# Side-chain substitutions in a minibinder against an AbiV family protein

The target was an AbiV family abortive infection protein from *Amycolatopsis*, possibly a single domain of it.

Target sequence: MAQRTSALTPEQARAFGEAALANAAALLDDAKILLDHHKWARACALAALAAEEYGKFQLCKQVAISPPADWSTFWHALKTHDPKIRAWSGELLDSMQPPGGGGEDAWNRARDVMTIPNSTFAKAVTGSKMSAFYADWDDLSGQPLIPGDRVNEHLARNMVNAASRVVRQNDPALKR

Starting binder sequence: MITEREAILLAGKFEDMLETGDEDLEKMKEIIEKLREFGENPNVEWEYFIDFAQIADVAEEELEEIA

Folding the sequences together gives this model.
């Protein structure tokens, strides 16, 4: 596939980012409908997709502020999970207040290591998405793994609610 | 049981041990247990979009590879 190199002006990048943020919110609205119908795995899967759209919003924000010399890097990041998850994770962790009383170094270290490519955190986020969408095979048990058996109500509600809080804190109507 | 903020710190500590290679297997097992307990507790609402039970599963697989 040909490498995409289209450059965006800051205004175009902001518009793309706002579209991604709006799409994240729409996915979470759909996820809430699925929760109401006890479709736990599907609701959780849409929350994971919304988190990736939020990561897209963050990447767009970054390039609007600091345009890259090589735009192919930006477009590559948009088509892969890890850069979007790192963008989302970085802002999430930046928005948290560290514990007081000398815990700031440990907190900053935890934040830094959780954003490392292929970290335990990055693998877990990918695993949660795959578990919520796709049938798989468990070599140890010799049995299929299906999303409905892996995602329960508690997981689905927490994932949808937590993603909704992150997306809503960036809603212009709520930030007045 | 630990808080969500403590779970974040412990996950970071586990990852730091993996990155530096300065592994304390007993401490790593203890971290996995605490993350799993937090993430699987049906009475806990999460503030952040982080599935600590899934982190515990991945961490356990990684621990088995170095043990």
């Amino acid at each position: 596939m040909a490498q995409r190199t289209s450059a965006l002006t800051p205004e175009q990048a902001r518009a793309f980012g706002e579209a991604a943020l709006a799409n994240a919110a729409a996915l979470l609205d759909d996820a809430k409908i699925l929760l109401d119908h006890h479709k736990w795995a599907r609701a959780c899967a849409l929350a994971a997709l919304a988190a990736e759209e939020y990561g897209k919003f963050q990447l767009c924000k970054q390039v609007a502020i600091s345009p890259p010399a090589d735009w192919s890097t930006f477009w590559h990041a948009l088509k892969t999970h890890d850069p979007k998850i790192r963008a989302w994770s970085g802002e999430l962790l930046d928005s948290m207040q560290p514990p007081g009383g000398g815990g700031e170094d440990a907190w900053n270290r935890a934040r830094d290591v959780m954003t490392i490519p292929n970290s335990t955190f990055a693998k877990a986020v990918t695993g949660s998405k795959m578990s919520a969408f796709y049938a798989d095979w468990d070599d140890l048990s010799g049995q299929p793994l299906i999303p409905g058996d892996r995602v329960n109500e508690h997981l689905a509600r927490n994932m949808v609610n937590a993603a909704s809080r992150v997306v809503r804190q960036n809603d212009p109507a709520l930030k007045r | 049981m630990i808080t969500e903020r403590e779970a974040i710190l412990l996950a970071g500590k586990f990852e730091d041990m993996l990155e530096t290679g300065d592994e304390d297997l007993e401490k790593m097992k203890e971290i996995i247990e605490k993350l799993r307990e937090f993430g699987e507790n049906p009475n806990v609402e999460w503030e952040y979009f982080i599935d600590f039970a899934q982190i515990a599963d991945v961490a356990e697989e990684e621990l088995e590879e170095i043990a």

All structures and binding effects described here were inferred by computation, not observed in experiments.

## 1. Asp51→Val/Glu62→Tyr

In the starting binder, the first reference, loop residue Asp51 hydrogen-bonded to target Ser128 and lay against Leu155 and Met159. Glu62, in binder helix 3, formed a hydrogen bond with target Thr120 and a salt bridge with Lys123.

With both substitutions present, predicted binding appeared unaffected, and the reference was kept. Val51 rested on target Ala124, Val125 and Met159, while Tyr62 found no stable partner. New packing between binder helix 1 and target Met114 and Thr120 may have offset the lost polar bonds.

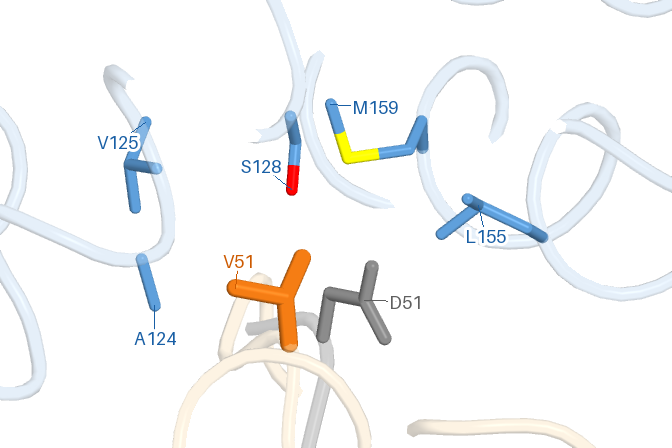
Asp51→Val near target Ala124, Val125, Ser128, Leu155 and Met159, with the old side chain gray, the new one orange and target residues blue. In every panel, a dashed line is a polar contact in that particular model; the description keeps to bonds found in a majority of the models.

## 2. Glu15→Lys

Glu15, in binder helix 1, lay against target Val113 and Ser119 and hydrogen-bonded to both the backbone and side chain of Thr120.

The candidate was predicted to associate less readily than the reference and was dropped. It could not be placed reliably on the target. Lysine cannot accept hydrogen bonds as glutamate does, which may have disrupted the pairing with Thr120.

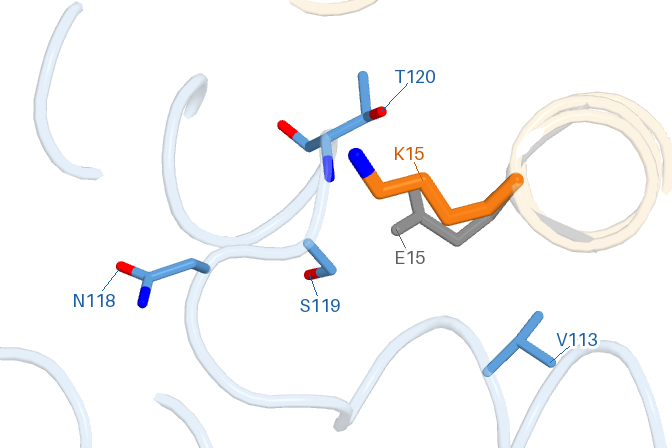
Glu15→Lys, superimposed on the reference pose, beside target Val113, Asn118, Ser119 and Thr120.

## 3. Asn41→Asp

Binder loop residue Asn41 hydrogen-bonded to target His154 through its backbone.

Binding was expected to stay level with the reference, which remained in place. Asp41 kept the bond, as might be anticipated for a contact that does not use the side chain.

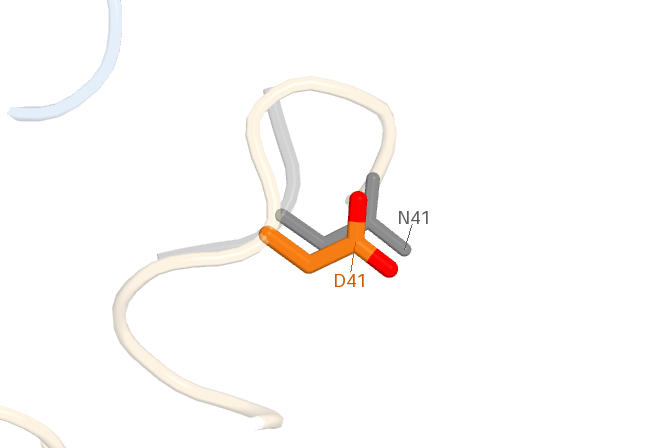
Asn41→Asp, with no target residue near enough to be drawn.

## 4. Trp46→Gly/Tyr48→Gln

Binder Trp46 covered target Leu155, Asn158 and Met159, and its backbone bonded to Asn158 and Arg165. Tyr48, in the same loop, rested on target Leu92 and Met96.

The predictions suggested that the pair made the binder more potent at binding, and this candidate became the reference. Gly46 had no persistent contact, and Gln48 only grazed target Asn158 and Asn161. Helix 1, however, gained contacts from binder Glu4 and Arg5 to target Met96 and from Ile8 to Leu93, although Glu19 lost its salt bridge to target Arg109. Removing the large rings may have let the binder settle differently, but neither substitution was tested alone.

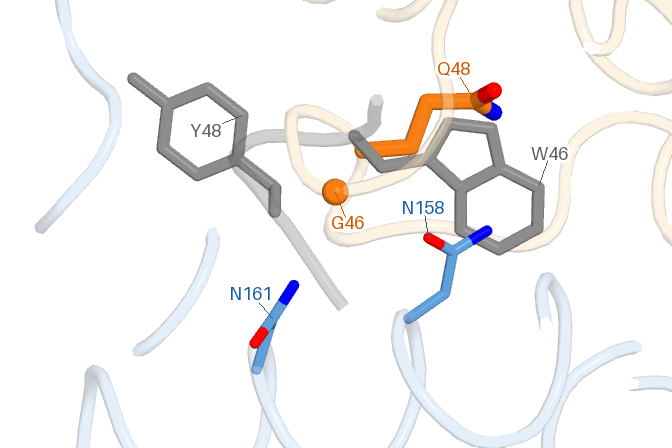
Trp46→Gly/Tyr48→Gln near target Asn158 and Asn161, with the earlier binder superimposed on the candidate's pose.

## 5. Glu15→Gln

Binder Glu15 still hydrogen-bonded to target Thr120 and packed against it, Val113 and Ser119.

Next to the reference, the candidate was predicted to bind better, and it was carried forward. Gln15 preserved the hydrogen bonds and also reached target Ile116. A neutral amide probably suited this partly nonpolar site because it bonds without the cost of burying a charge.

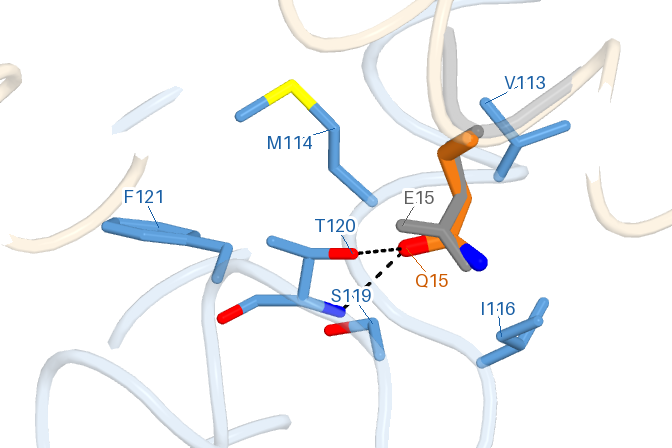
Glu15→Gln among target Val113, Met114, Ile116, Ser119, Thr120 and Phe121.

## 6. Leu18→Asn

Leu18, in binder helix 1, made only glancing contact with target Thr120.

The modelled complex seemed much more loosely bound, and the substitution was discarded. Asn18 had no lasting target contact, but so small a loss does not explain the result. Leucine may have supported the binder's own fold, since asparagine is polar and a poor helix former.

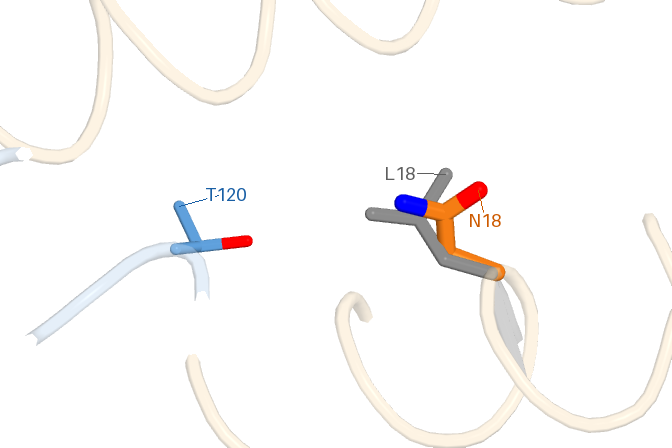
Leu18→Asn beside target Thr120.

## 7. Glu19→Lys/Glu47→Asp/Gln54→Leu

Binder Glu19 in helix 1 touched target Ile116, Glu47 in the loop touched Asn161, and Gln54 in helix 3 touched Ala124.

In the presence of all three substitutions, predicted binding appeared greatly diminished, so the reference stood. Leu54 still met Ala124, but Lys19 and Asp47 lost their partners, and binder Gln48 lost a hydrogen bond to target His154. A positive charge near target Arg109 may have contributed, although the individual effects could not be separated.

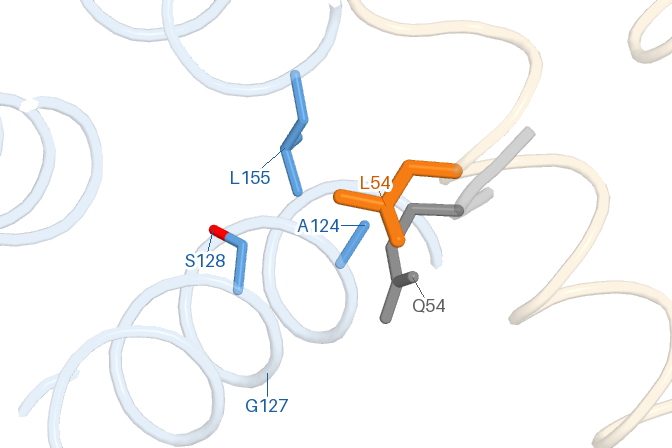
Gln54→Leu near target Ala124, Gly127, Ser128 and Leu155.

## 8. Ala11→Lys/Gly39→Asp/Val58→Phe

Binder Ala11 in helix 1 faced target Met114, and Gly39 in helix 2 brushed His154. Val58, in binder helix 3, nestled against target Thr120, Lys123 and Ala124.

This candidate was predicted to associate far less readily and was set aside. No dependable binding arrangement emerged. Either lysine or phenylalanine could have crowded a site previously filled by a small nonpolar residue, and an effect of Asp39 could not be excluded.

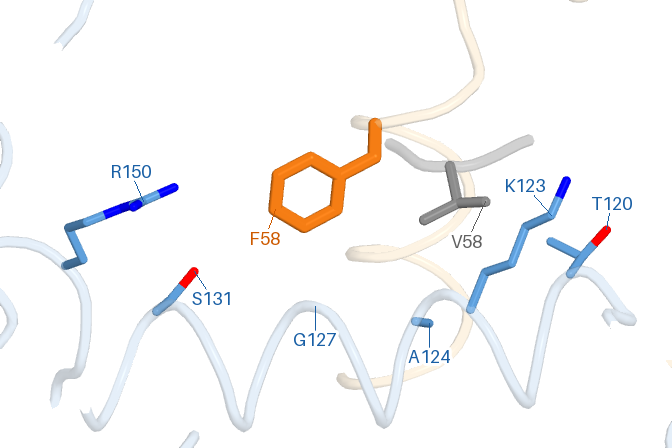
Val58→Phe, superimposed on the reference pose, near target Thr120, Lys123, Ala124, Gly127, Ser131 and Arg150.

## 9. Ala11→Thr/Asp16→Glu

In binder helix 1, Ala11 rested on target Met114, while Asp16 formed a salt bridge with target Arg109.

With the two substitutions, binding was expected to increase, and the candidate replaced the reference. Thr11 stayed on Met114, Glu16 gave up the salt bridge and merely skimmed target Val113, and binder Ile50 gained contact with target Met96. Fuller packing by threonine or the greater helix propensity of glutamate might account for the gain.

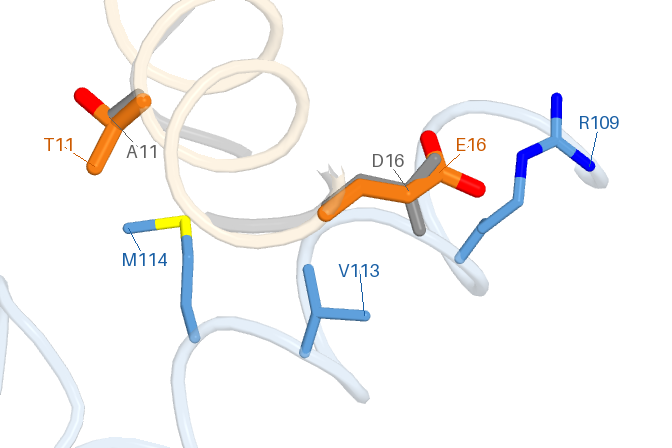
Ala11→Thr/Asp16→Glu beside target Arg109, Val113 and Met114.

## 10. Ile8→Glu/Glu19→Arg

Binder Ile8 sat among target Leu93, Met96, Trp107 and Met114. Farther along helix 1, Glu19 touched target Ile116.

According to the predictions, the pair rendered the binder much less potent, and it was not retained. The candidate's position on the target was uncertain. A carboxylate in the hydrophobic pocket was a plausible cause, though Arg19 may have added to the loss.

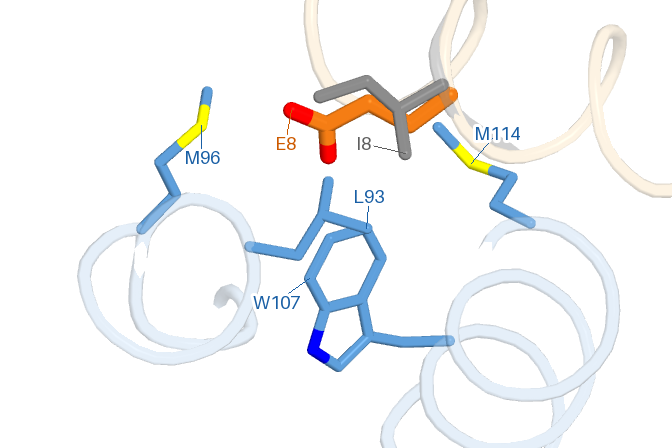
Ile8→Glu among target Leu93, Met96, Trp107 and Met114.

## 11. Thr11→Val

Binder Thr11 lay against target Met114.

Compared with the reference, the candidate was predicted to bind about equally well, so threonine stayed. Val11 made the same contact. The two residues are nearly identical in shape, suggesting that size mattered more here than the hydroxyl group.

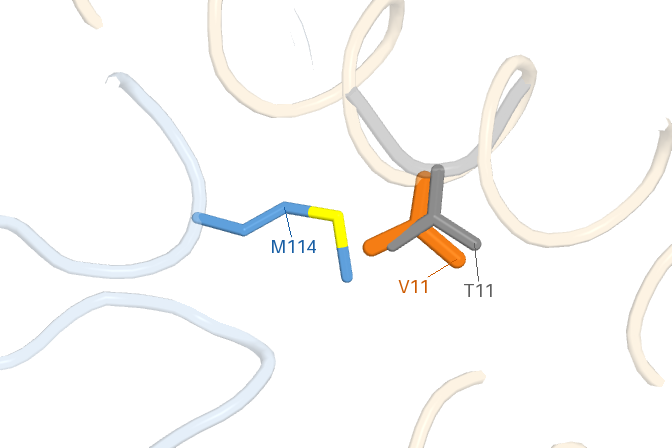
Thr11→Val against target Met114.

## 12. Ile50→Val/Val58→Glu

Binder loop residue Ile50 contacted target Met96 and Phe121, while Val58 contacted target Thr120, Lys123 and Ala124.

With this pair, the computed complex seemed far more loosely bound, and the reference was unchanged. The shorter Val50 no longer reached Met96. Glu58 lost Thr120, as did binder Glu62, including its hydrogen bond. Reduced nonpolar packing at either substituted position could have been responsible.

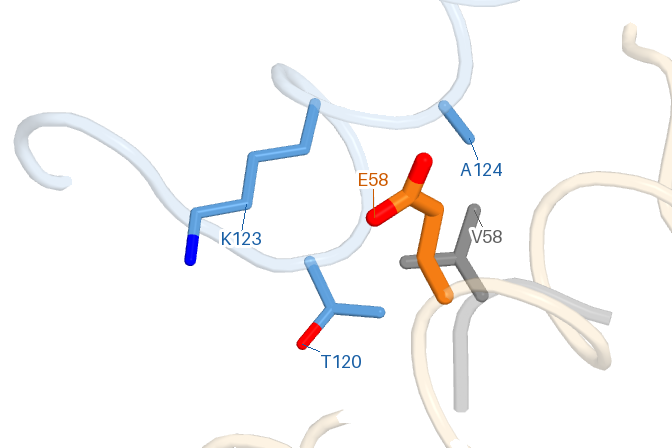
Val58→Glu beside target Thr120, Lys123 and Ala124.

## 13. Val58→Phe/Ala59→Ser

In binder helix 3, Val58 fitted against target Thr120, Lys123 and Ala124, and its neighbour Ala59 lightly touched Thr120.

Predicted binding appeared sharply diminished in the presence of these substitutions, and neither was kept. Like candidate 8, which also carried Phe58, this one lacked a reliable placement. The recurrence suggested that the ring was too bulky, although it was never tested alone.

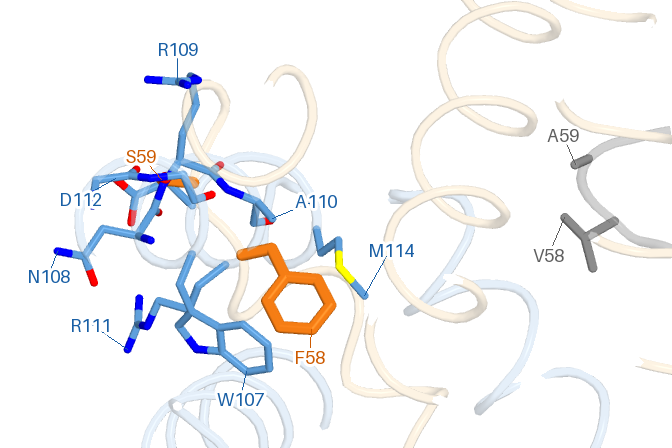
Val58→Phe/Ala59→Ser, superimposed on the reference pose, with target Asp105 through Asp112 and Met114.

## 14. Phe14→Tyr/Glu45→Ser/Glu47→Lys

Phe14, in binder helix 1, just reached target Thr120. In the binder loop, Glu45 had no consistent partner and Glu47 grazed target Asn161.

The candidate was predicted to associate more readily and became the reference. Tyr14 packed against Thr120, Ser45 hydrogen-bonded to target His154, and Lys47 remained peripheral. The backbones of binder Gly46 and Gln48 gained bonds to target Asn158, and Gly46 also to Asn161. This polar network probably outweighed the loss of binder Ile50's contact with target Met96 and Gln54's with Ala124, but no single substitution could be credited.

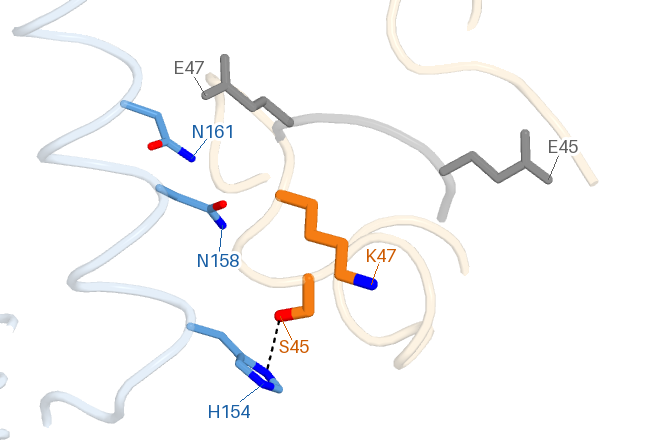
Glu45→Ser/Glu47→Lys near target His154, Asn158 and Asn161.

## 15. Gln15→Val

Binder Gln15 lay against target Val113, Ile116 and Ser119 and hydrogen-bonded to Thr120.

Once valine was introduced, binding was expected to decrease, and glutamine was retained. Val15 touched only Val113, apparently being too short to span the site and having no polar group to offer Thr120.

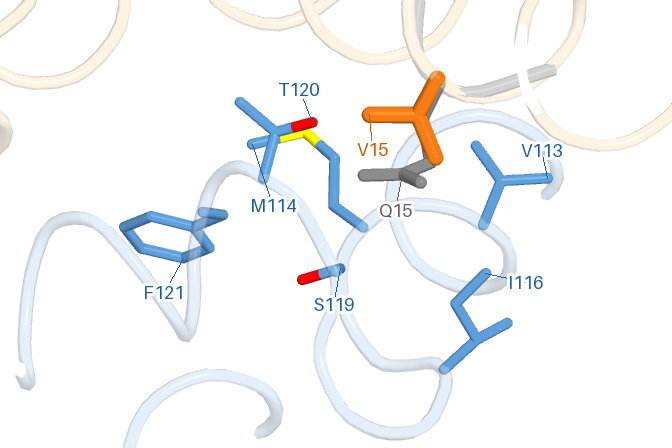
Gln15→Val among target Val113, Met114, Ile116, Ser119, Thr120 and Phe121.

## The final design and what the target favors

Candidate 14 was the best design, with a confidently modelled interface and much better predicted binding than the starting binder. It carried Ala11→Thr/Phe14→Tyr/Glu15→Gln/Asp16→Glu/Glu45→Ser/Trp46→Gly/Glu47→Lys/Tyr48→Gln.

Final binder sequence: MITEREAILLTGKYQEMLETGDEDLEKMKEIIEKLREFGENPNVSGKQFIDFAQIADVAEEELEEIA

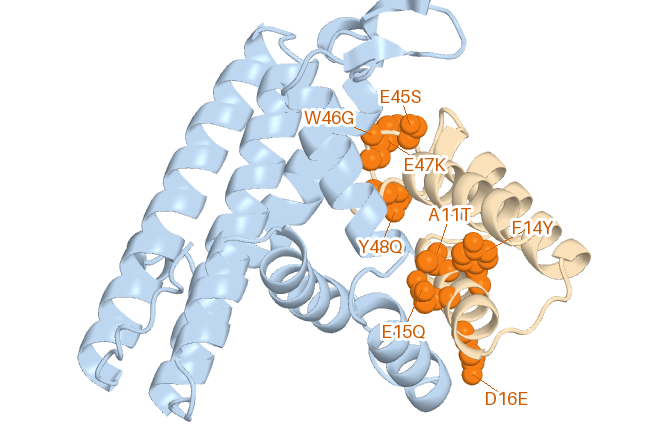
The final complex, with the target pale blue, the binder pale orange and side chains that differ from the start shown as orange spheres.

In binder helix 1, the predictions favored hydrophobic Ile8 and Leu9 on the patch around target Trp107, and a compact threonine or valine at position 11 against target Met114. The clearest preference was at position 15, where glutamine, long, neutral and able to bond to target Thr120, outperformed glutamate, lysine and valine.

In the binder loop, they favored Ser45, Gly46 and Gln48 bonding to target His154, Asn158 and Asn161, largely through the backbone, with Phe49 and Ile50 supplying hydrophobic contact. In helix 3, they favored compact, nonpolar Val58 against target Thr120, Lys123 and Ala124.

They argued against replacing binder Leu18 with asparagine, despite its scant target contact. On the weaker evidence of combined substitutions, they also disfavored a charge at position 8, lysine at 11, a positive residue at 19, and a bulky or charged side chain at 58.